# Substitutions in a minibinder against an ankyrin repeat protein

The starting design is a 66-residue minibinder that lays two helices against its target, an ankyrin repeat domain-containing protein from Hyphomicrobiales. All structures and binding outcomes here come from computation, not experiment.

Target sequence: MPNYFAELRNDQNFDPNDIEDLELIGEENHSYLQESIAYRPEFVPYFMSKSKNIDHQDDNGQTALQYMISRSMFEFAEDLLKKGASISLIDKYGNDALWTSVLNPRPNIKLIKALVELGANPTRKNLAGRSSLDMARTKNNKAMLDIFGEQ

Starting design: SEQEEEMVALIMSIAKHMLALEKGSEAHKKIKANLEVLVMYYNVHILPRVPGRSPKVSEVIELLKQ

Co-folded model of the target and the binder:
């Protein structure tokens, strides 16, 4: 089965409609959706709308949702959540989407609120024994603390 | 980039906070663990998108080994 990962990265004339199997996995265990977030964001809407496994995890356990969050693509992240992206999958460091949101140096408060409303747990500890709430306290971010219930 | 610069500034601010605390105290241990998570985030999400590691982050990494 031919794949188009090299073309996605490097070919100005790449047309994602040429892909026969959108669920093929490339190097570093990347999906086409993850590759588009990383290298060709103009194609993110295409792959987000057509991919079946939006929760695919790369070699580090990172999902497309975490990619979008870490790259501050917050509108795409909201759209992926509406499509049912998991909020509970963790990377190899024990960080879920909420943890990744709090780590972003320019956090999106609306997205953090949405994650908590969907059931993300700000007291859940990652593999370092630290929680999203712990990090919000360290950053002294009052908007996050209000969302997490610490007044 | 702005995101890298802000992340480096956050790491340096937290490192400064850690150094103001008594080594071995519970507060020092907690801040150190949080700083380690921030450095991990930098290495996973920031570093691959920049030409090279910030010398400031390299200094913090060496500090954390002590």
């Amino acid at each position: 089965m031919p794949n188009y990962f090299a073309e996605l990265r490097n070919d100005q004339n790449f047309d994602p409609n040429d892909i026969e199997d959108l669920e093929l996995i490339g190097e570093e265990n990347h999906s086409y959706l993850q590759e588009s977030i990383a290298y060709r964001p103009e194609f993110v809407p295409y792959f987000m709308s057509k991919s079946k496994n939006i929760d695919h995890q790369d070699d580090n356990g990172q999902t497309a949702l975490q990619y979008m969050i870490s790259r501050s693509m917050f509108e795409f992240a909201e759209d992926l959540l509406k499509k049912g992206a998991s909020i509970s999958l963790i990377d190899k460091y024990g960080n879920d989407a909420l943890w990744t949101s709090v780590l972003n140096p320019r956090p999106n408060i609306k997205l953090i609120k949405a994650l908590v409303e969907l059931g993300a747990n700000p007291t859940r500890k990652n593999l370092a024994g630290r929680s999203s709430l712990d990090m919000a306290r360290t950053k002294n971010n009052k908007a996050m603390l209000d969302i997490f219930g610490e007044q | 980039s702005e995101q890298e610069e802000e992340m480096v500034a956050l790491i340096m601010s937290i490192a400064k906070h850690m150094l103001a605390l008594e080594k071995g105290s519970e507060a020092h241990k907690k801040i150190k663990a949080n700083l380690e998570v921030l450095v991990m985030y930098y290495n996973v999400h920031i570093l691959p998108r920049v030409p090279g590691r910030s010398p400031k982050v390299s200094e913090v990494i060496e500090l954390l080994k002590q």

On the binder's first helix, E2 and E6 form salt bridges with target R106, while Q3, E6 and M7 gather around target P105. The second helix runs from target R130 and T138, across the hydrophobic side chains of M135, W99 and L103, to Y93, S70 and R71. Every substitution below is in the binder.

## Trial 1: K30W

Binder K30, on the second helix, lies against target R130. With tryptophan here, the variant is a much poorer predicted binder than the start. It has no reliable modelled pose, so the cause is uncertain, though the bulky ring may not fit where a flexible lysine does. K30 stays.

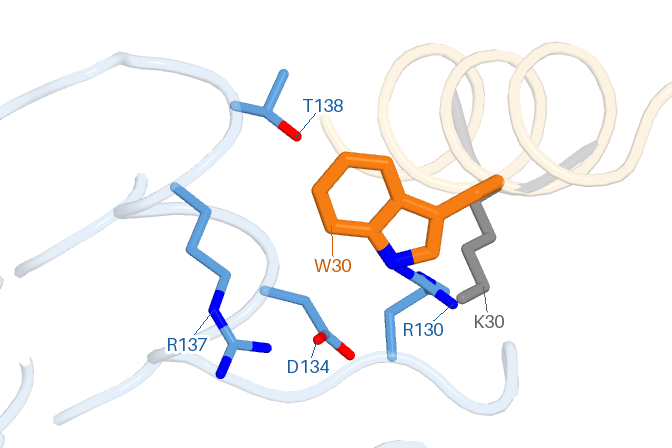
K30W laid onto the earlier design's pose, with the old side chain in gray, the new one in orange, and target R130, D134, R137 and T138 in blue. The close-ups each come from a single predicted structure, whose polar contacts are dashed; a bond that most other predictions lack is treated as absent in the text.

## Trial 2: R49D

Binder R49 rests on target R71, putting two positive charges close together. Reversing its charge with aspartate gives a far poorer predicted binder, with no dependable placement on the target. A long side chain that reaches R71 may matter more here than charge pairing. The start remains the best design so far.

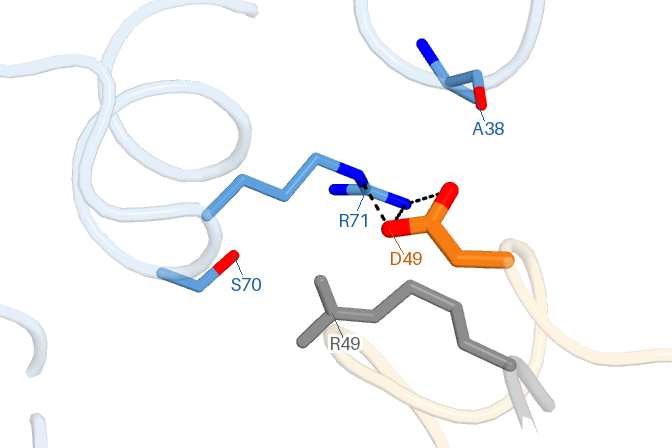
R49D with target residues A38, S70 and R71.

## Trial 3: Y41V

Valine replaces binder Y41, whose ring covers target S70 and L103 in the middle of the interface. The result is a poorer predicted binder, and tyrosine is retained. The variant's pose is uncertain, but a short, branched side chain probably cannot span the surface that the ring covers.

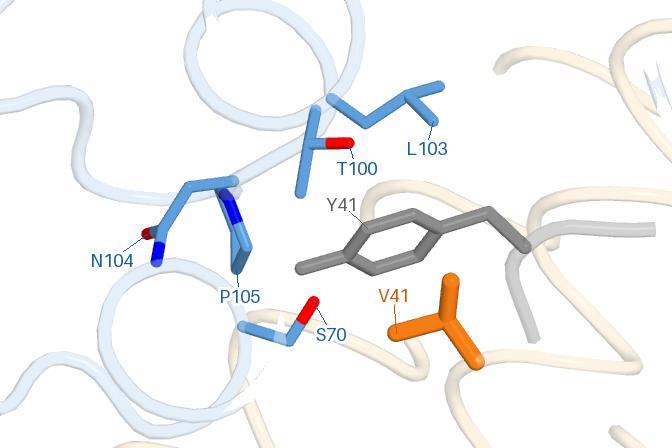
Y41V beside target S70, T100, L103, N104 and P105.

## Trial 4: E6R

Binder E6 sits against target P105 and R106 and forms a salt bridge with the latter. The arginine variant is a much poorer predicted binder and is dropped. No trustworthy pose emerges; the likely problem is that attraction to R106 turns into repulsion.

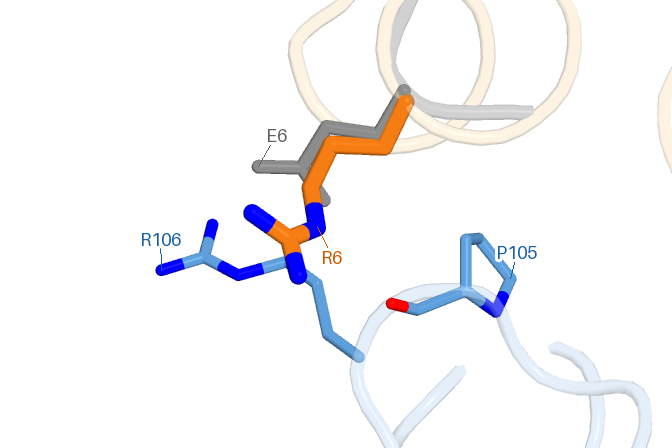
E6R laid onto the earlier design's pose, near target P105 and R106.

## Trial 5: N34D

Binder N34 hydrogen-bonds to target R130, T138 and the backbone of D134, and touches M135. Aspartate, similar in shape but negatively charged, makes the design a better predicted binder.

D34 gives up the backbone bond but forms a salt bridge with R130, while keeping the T138 hydrogen bond and its contact with M135. The new charge pair plausibly explains the gain, even though binder K30 now has its own charge near R130. N34D is carried forward.

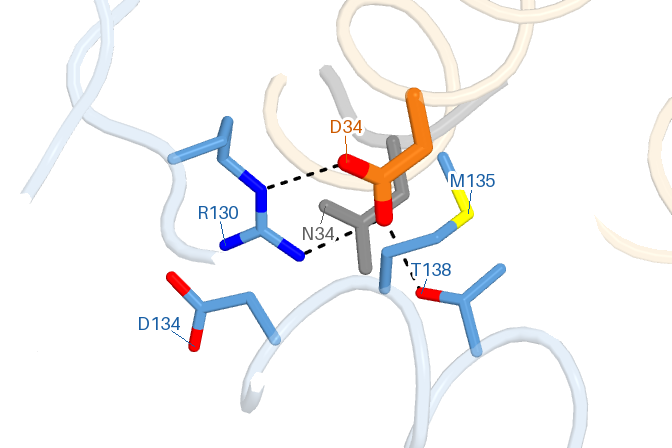
N34D among target R130, D134, M135 and T138.

## Trial 6: V44L

In the best design so far, binder V44 only grazes target N60, Q62, Y67 and R71. Lengthening it to leucine yields a better predicted binder. L44 settles against N60 and Q62, and its backbone hydrogen-bonds to R71, suggesting that the extra reach closes a gap. V44L joins N34D.

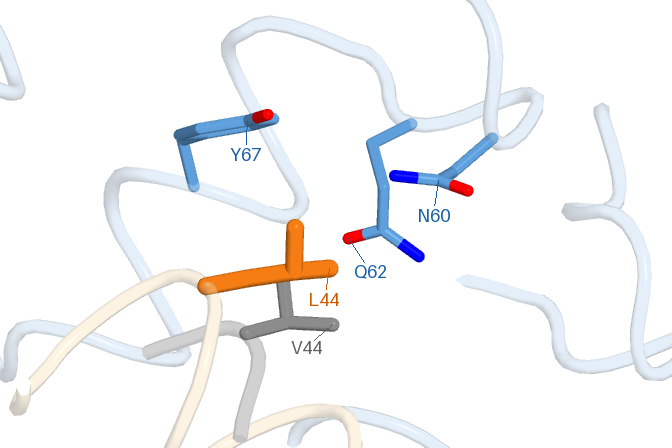
V44L with target N60, Q62 and Y67.

## Trial 7: L10V/I31M/H45D

Three binder residues change together: L10, which touches target P105 and K139; I31, which touches T138; and H45, which lies on Y67 and S70. This combination is a far poorer predicted binder and is set aside. It cannot be placed reliably on the target. Shortening residue 10 or trading the histidine ring for a charge could each cost packing, but the effects cannot be separated.

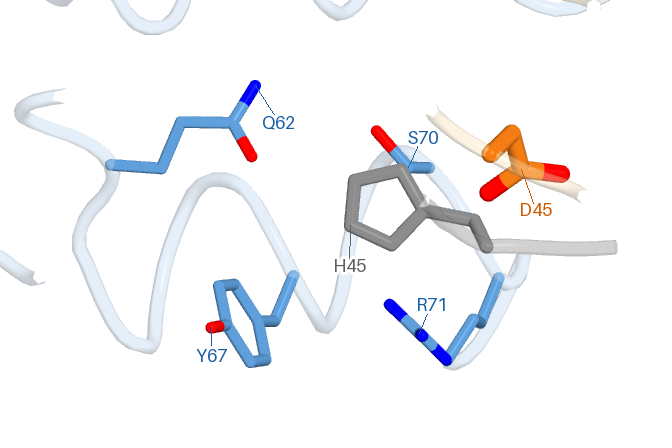
H45D near target Q62, Y67, S70 and R71.

## Trial 8: L38S

Binder L38 makes hydrophobic contact with target L103 and M135. With a small, polar serine in its place, the design is a much better predicted binder.

S38 hardly reaches L103. Elsewhere, binder L10 gains contact with L103 and D34 packs against target R130, while some contacts disappear, including the D34 hydrogen bond to target T138. These shifts do not clearly explain so large a gain; perhaps leucine crowds the interface and a smaller residue lets the helices settle. L38S is kept.

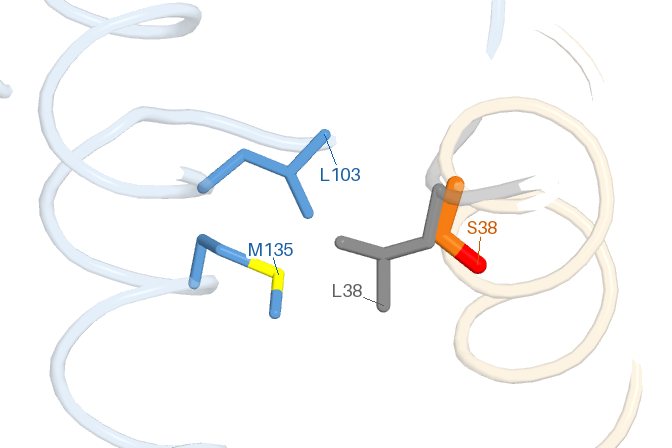
L38S opposite target L103 and M135.

## Trial 9: E6Q

Binder E6, still against target P105 and paired with R106, becomes its neutral counterpart, glutamine. The variant is a poorer predicted binder than the best design so far. Q6 touches both target residues but makes no salt bridge, which points to the charge as the useful feature. E6 stays.

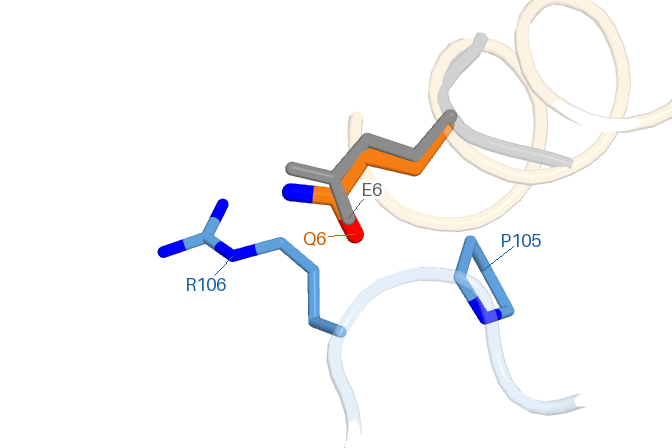
E6Q next to target P105 and R106.

## Trial 10: V37Q/S38A/M40I

On the binder's second helix, V37 contacts target Y93 and W99, S38 brushes L103, and M40 leans on Y93. Changing all three produces a better predicted binder.

Q37 hydrogen-bonds to target N95 and N126 and lies against W99 and A128. A38 and I40 keep the contacts of the residues they replace. The new hydrogen bonds are an appealing explanation, but the trial does not isolate them. All three substitutions enter the best design so far, alongside N34D and V44L.

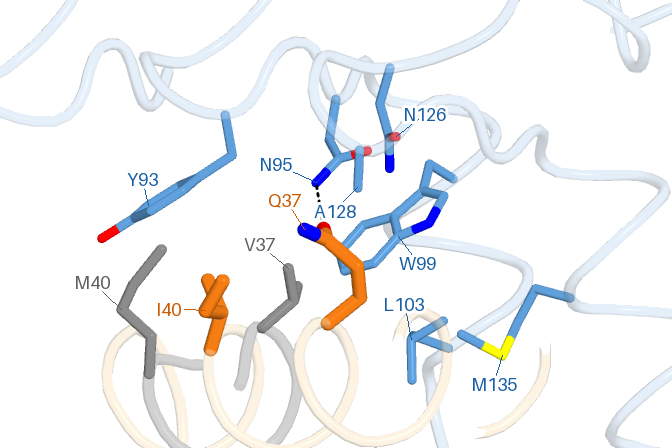
V37Q and M40I with target Y93, N95, W99, N126 and A128.

## Trial 11: I31Y/Q37W/Y41H

Binder I31 touches target T138, Q37 bonds to N95 and N126, and Y41 now covers S70, W99, T100 and L103. The triple variant is a much poorer predicted binder and is not kept.

Y31 still touches T138. W37 lies against target Y93, N95, W99 and L103 but makes neither hydrogen bond, and H41 reaches only S70 and L103. Lost polar bonds, a smaller central ring and added bulk may all contribute.

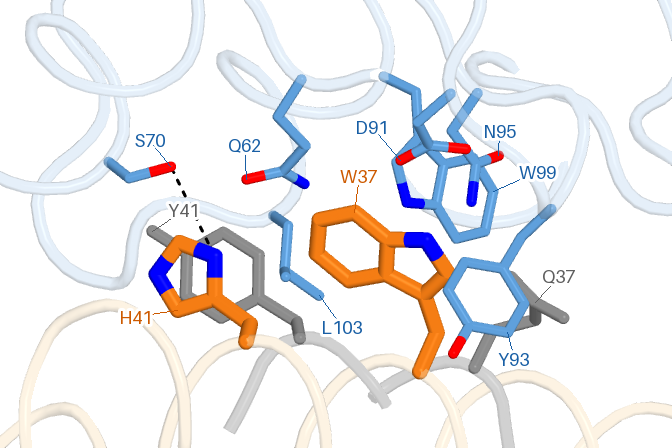
Q37W and Y41H amid target S70, Y93, N95, W99 and L103.

## Trial 12: Q3Y/Y41W/R49L

Binder Q3 hydrogen-bonds to target S72 and the backbone of S70, Y41 occupies the central patch, and R49 rests on R71. Replacing them together leaves predicted binding about the same.

Y3 keeps the S70 bond and exchanges S72 for target N104. W41 extends to N104 and P105 and bonds to the backbone of target T100, while L49 touches R71 without charge repulsion. The added contacts bring no net benefit, though gains and costs could be cancelling. The best design so far is unchanged.

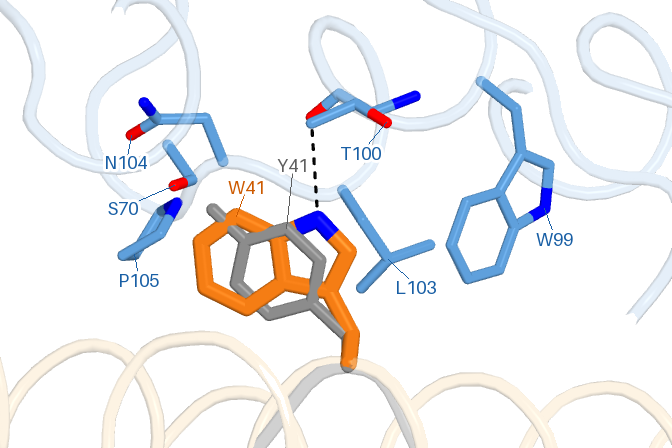
Y41W against target S70, W99, T100, L103, N104 and P105.

## Trial 13: E6V

Hydrophobic valine takes the place of binder E6, the partner of target P105 and R106. This gives a poorer predicted binder, so glutamate remains. V6 touches P105 alone, and binder Q37 loses its bond to target N126. As with glutamine and arginine here, the missing salt bridge is a likely cause.

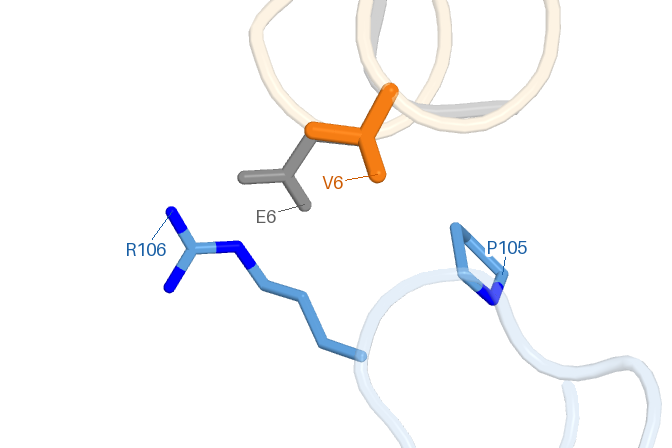
E6V beside target P105 and R106.

## Trial 14: L10Y

Binder L10, on the first helix, lies against target K139. Enlarging it to tyrosine makes a far poorer predicted binder. Y10 still meets K139, but binder I14 and I31 both leave target T138, and Q37 loses contact with target A128. The ring may wedge this side of the interface apart. L10 is retained.

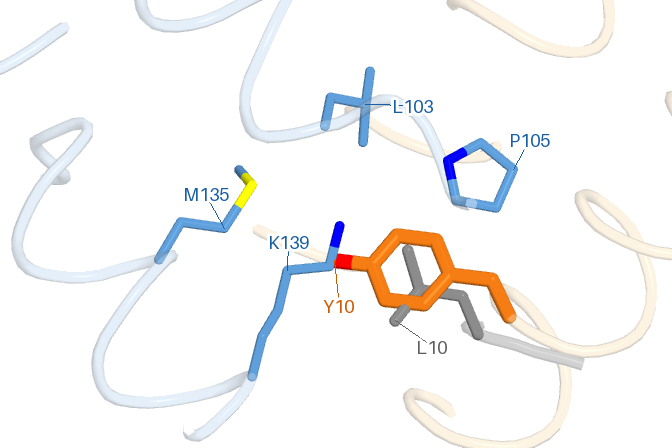
L10Y with target L103, P105, M135 and K139.

## Trial 15: Q3E

Binder Q3, bonded to target S72 and the S70 backbone, becomes glutamate. The variant is neither a better nor a poorer predicted binder. E3 keeps the S72 bond and loses the other, as expected for a side chain that can no longer donate a hydrogen bond, while binder Y41 gains contact with target P105. The backbone bond appears dispensable, but Q3 stays.

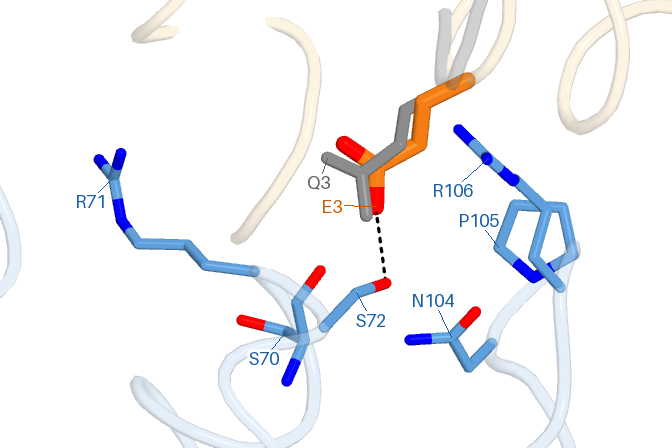
Q3E near target S70, R71, S72, N104, P105 and R106.

## Trial 16: A38S

Binder A38, in only glancing contact with target L103, returns to serine. The two designs are comparable predicted binders, and alanine is kept. S38 makes the same faint contact, suggesting that small size matters more here than polarity. It also implies that the gain in trial 10 comes from V37Q, M40I or both.

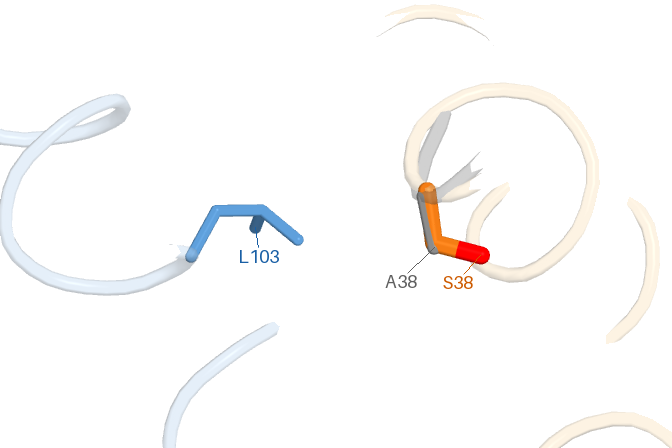
A38S facing target L103.

## Trial 17: K30E/I40M/H45I

Binder K30 sits against the like-charged target R130, I40 touches Y93, and H45 hydrogen-bonds to Q62 and S70. Together, the substitutions make a much poorer predicted binder, and none is adopted.

E30 forms a salt bridge with R130 and M40 still touches Y93, but I45 retains only packing against S70. Binder Y41 and R49 also lose contact with target T100 and R71, respectively. Losing the histidine's hydrogen bonds may outweigh the new charge pair, although no single substitution can be blamed.

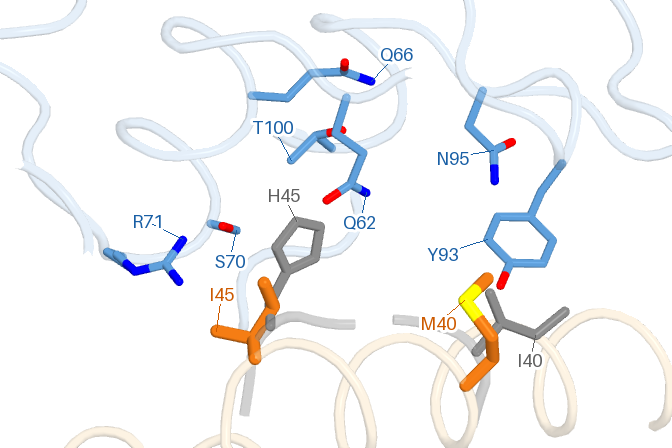
H45I and I40M with target Q62, Q66, S70, R71, Y93, N95 and T100.

## Trial 18: Y41L

Leucine replaces binder Y41 over target S70, W99, T100 and L103. The outcome is a poorer predicted binder, and tyrosine stays. L41 reaches only L103, and binder Q37 loses its bond to target N126. Taken with the valine result, this suggests that the site favors a broad ring over a merely hydrophobic side chain.

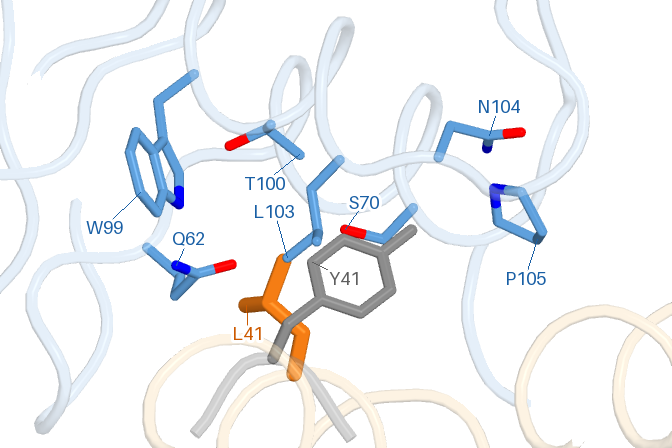
Y41L among target S70, W99, T100, L103 and their neighbors.

## The final design: N34D/V37Q/L38A/M40I/V44L

The best design overall is the one from trial 10. It is a much better predicted binder than the start, and its interface is modelled with confidence.

Final sequence: SEQEEEMVALIMSIAKHMLALEKGSEAHKKIKADLEQAVIYYNLHILPRVPGRSPKVSEVIELLKQ

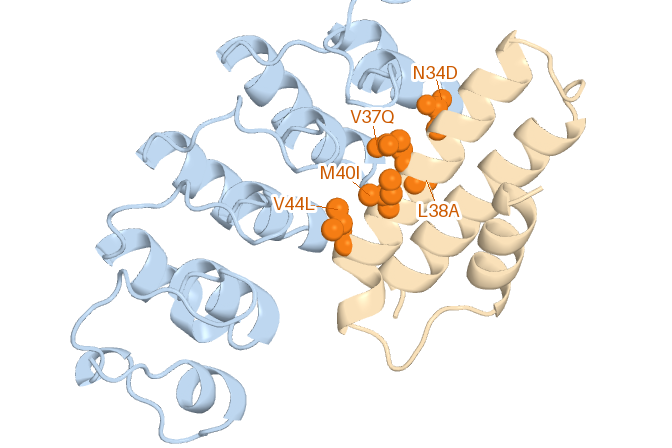
The whole final complex, with the target in pale blue, the binder in pale orange, and side chains that differ from the start as orange spheres.

## What this target wants from a binder

The predictions favor acidic residues at binder positions 6 and 34, paired with target R106 and R130. Between these charge pairs, they favor a large aromatic ring at position 41, covering target S70, W99, T100 and L103. Tyrosine serves, and tryptophan is tolerated in the one combination tried. Nearby position 38 does best small, as alanine or serine, whereas position 44 benefits from the reach of leucine toward target N60.

Glutamine at position 37, bonded to target N95 and N126, isoleucine at 40, against Y93, and histidine at 45, bonded to Q62 and S70, also belong to the favored interface, though their support comes only from grouped substitutions. Position 3 appears tolerant.

The predictions argue against removing or reversing the charge at position 6, placing tyrosine at 10 or tryptophan at 30, filling 38 with leucine, or reducing 41 to valine or leucine. Nor does every target arginine call for an acidic partner: opposite R71, arginine at position 49 gives far better predicted binding than aspartate.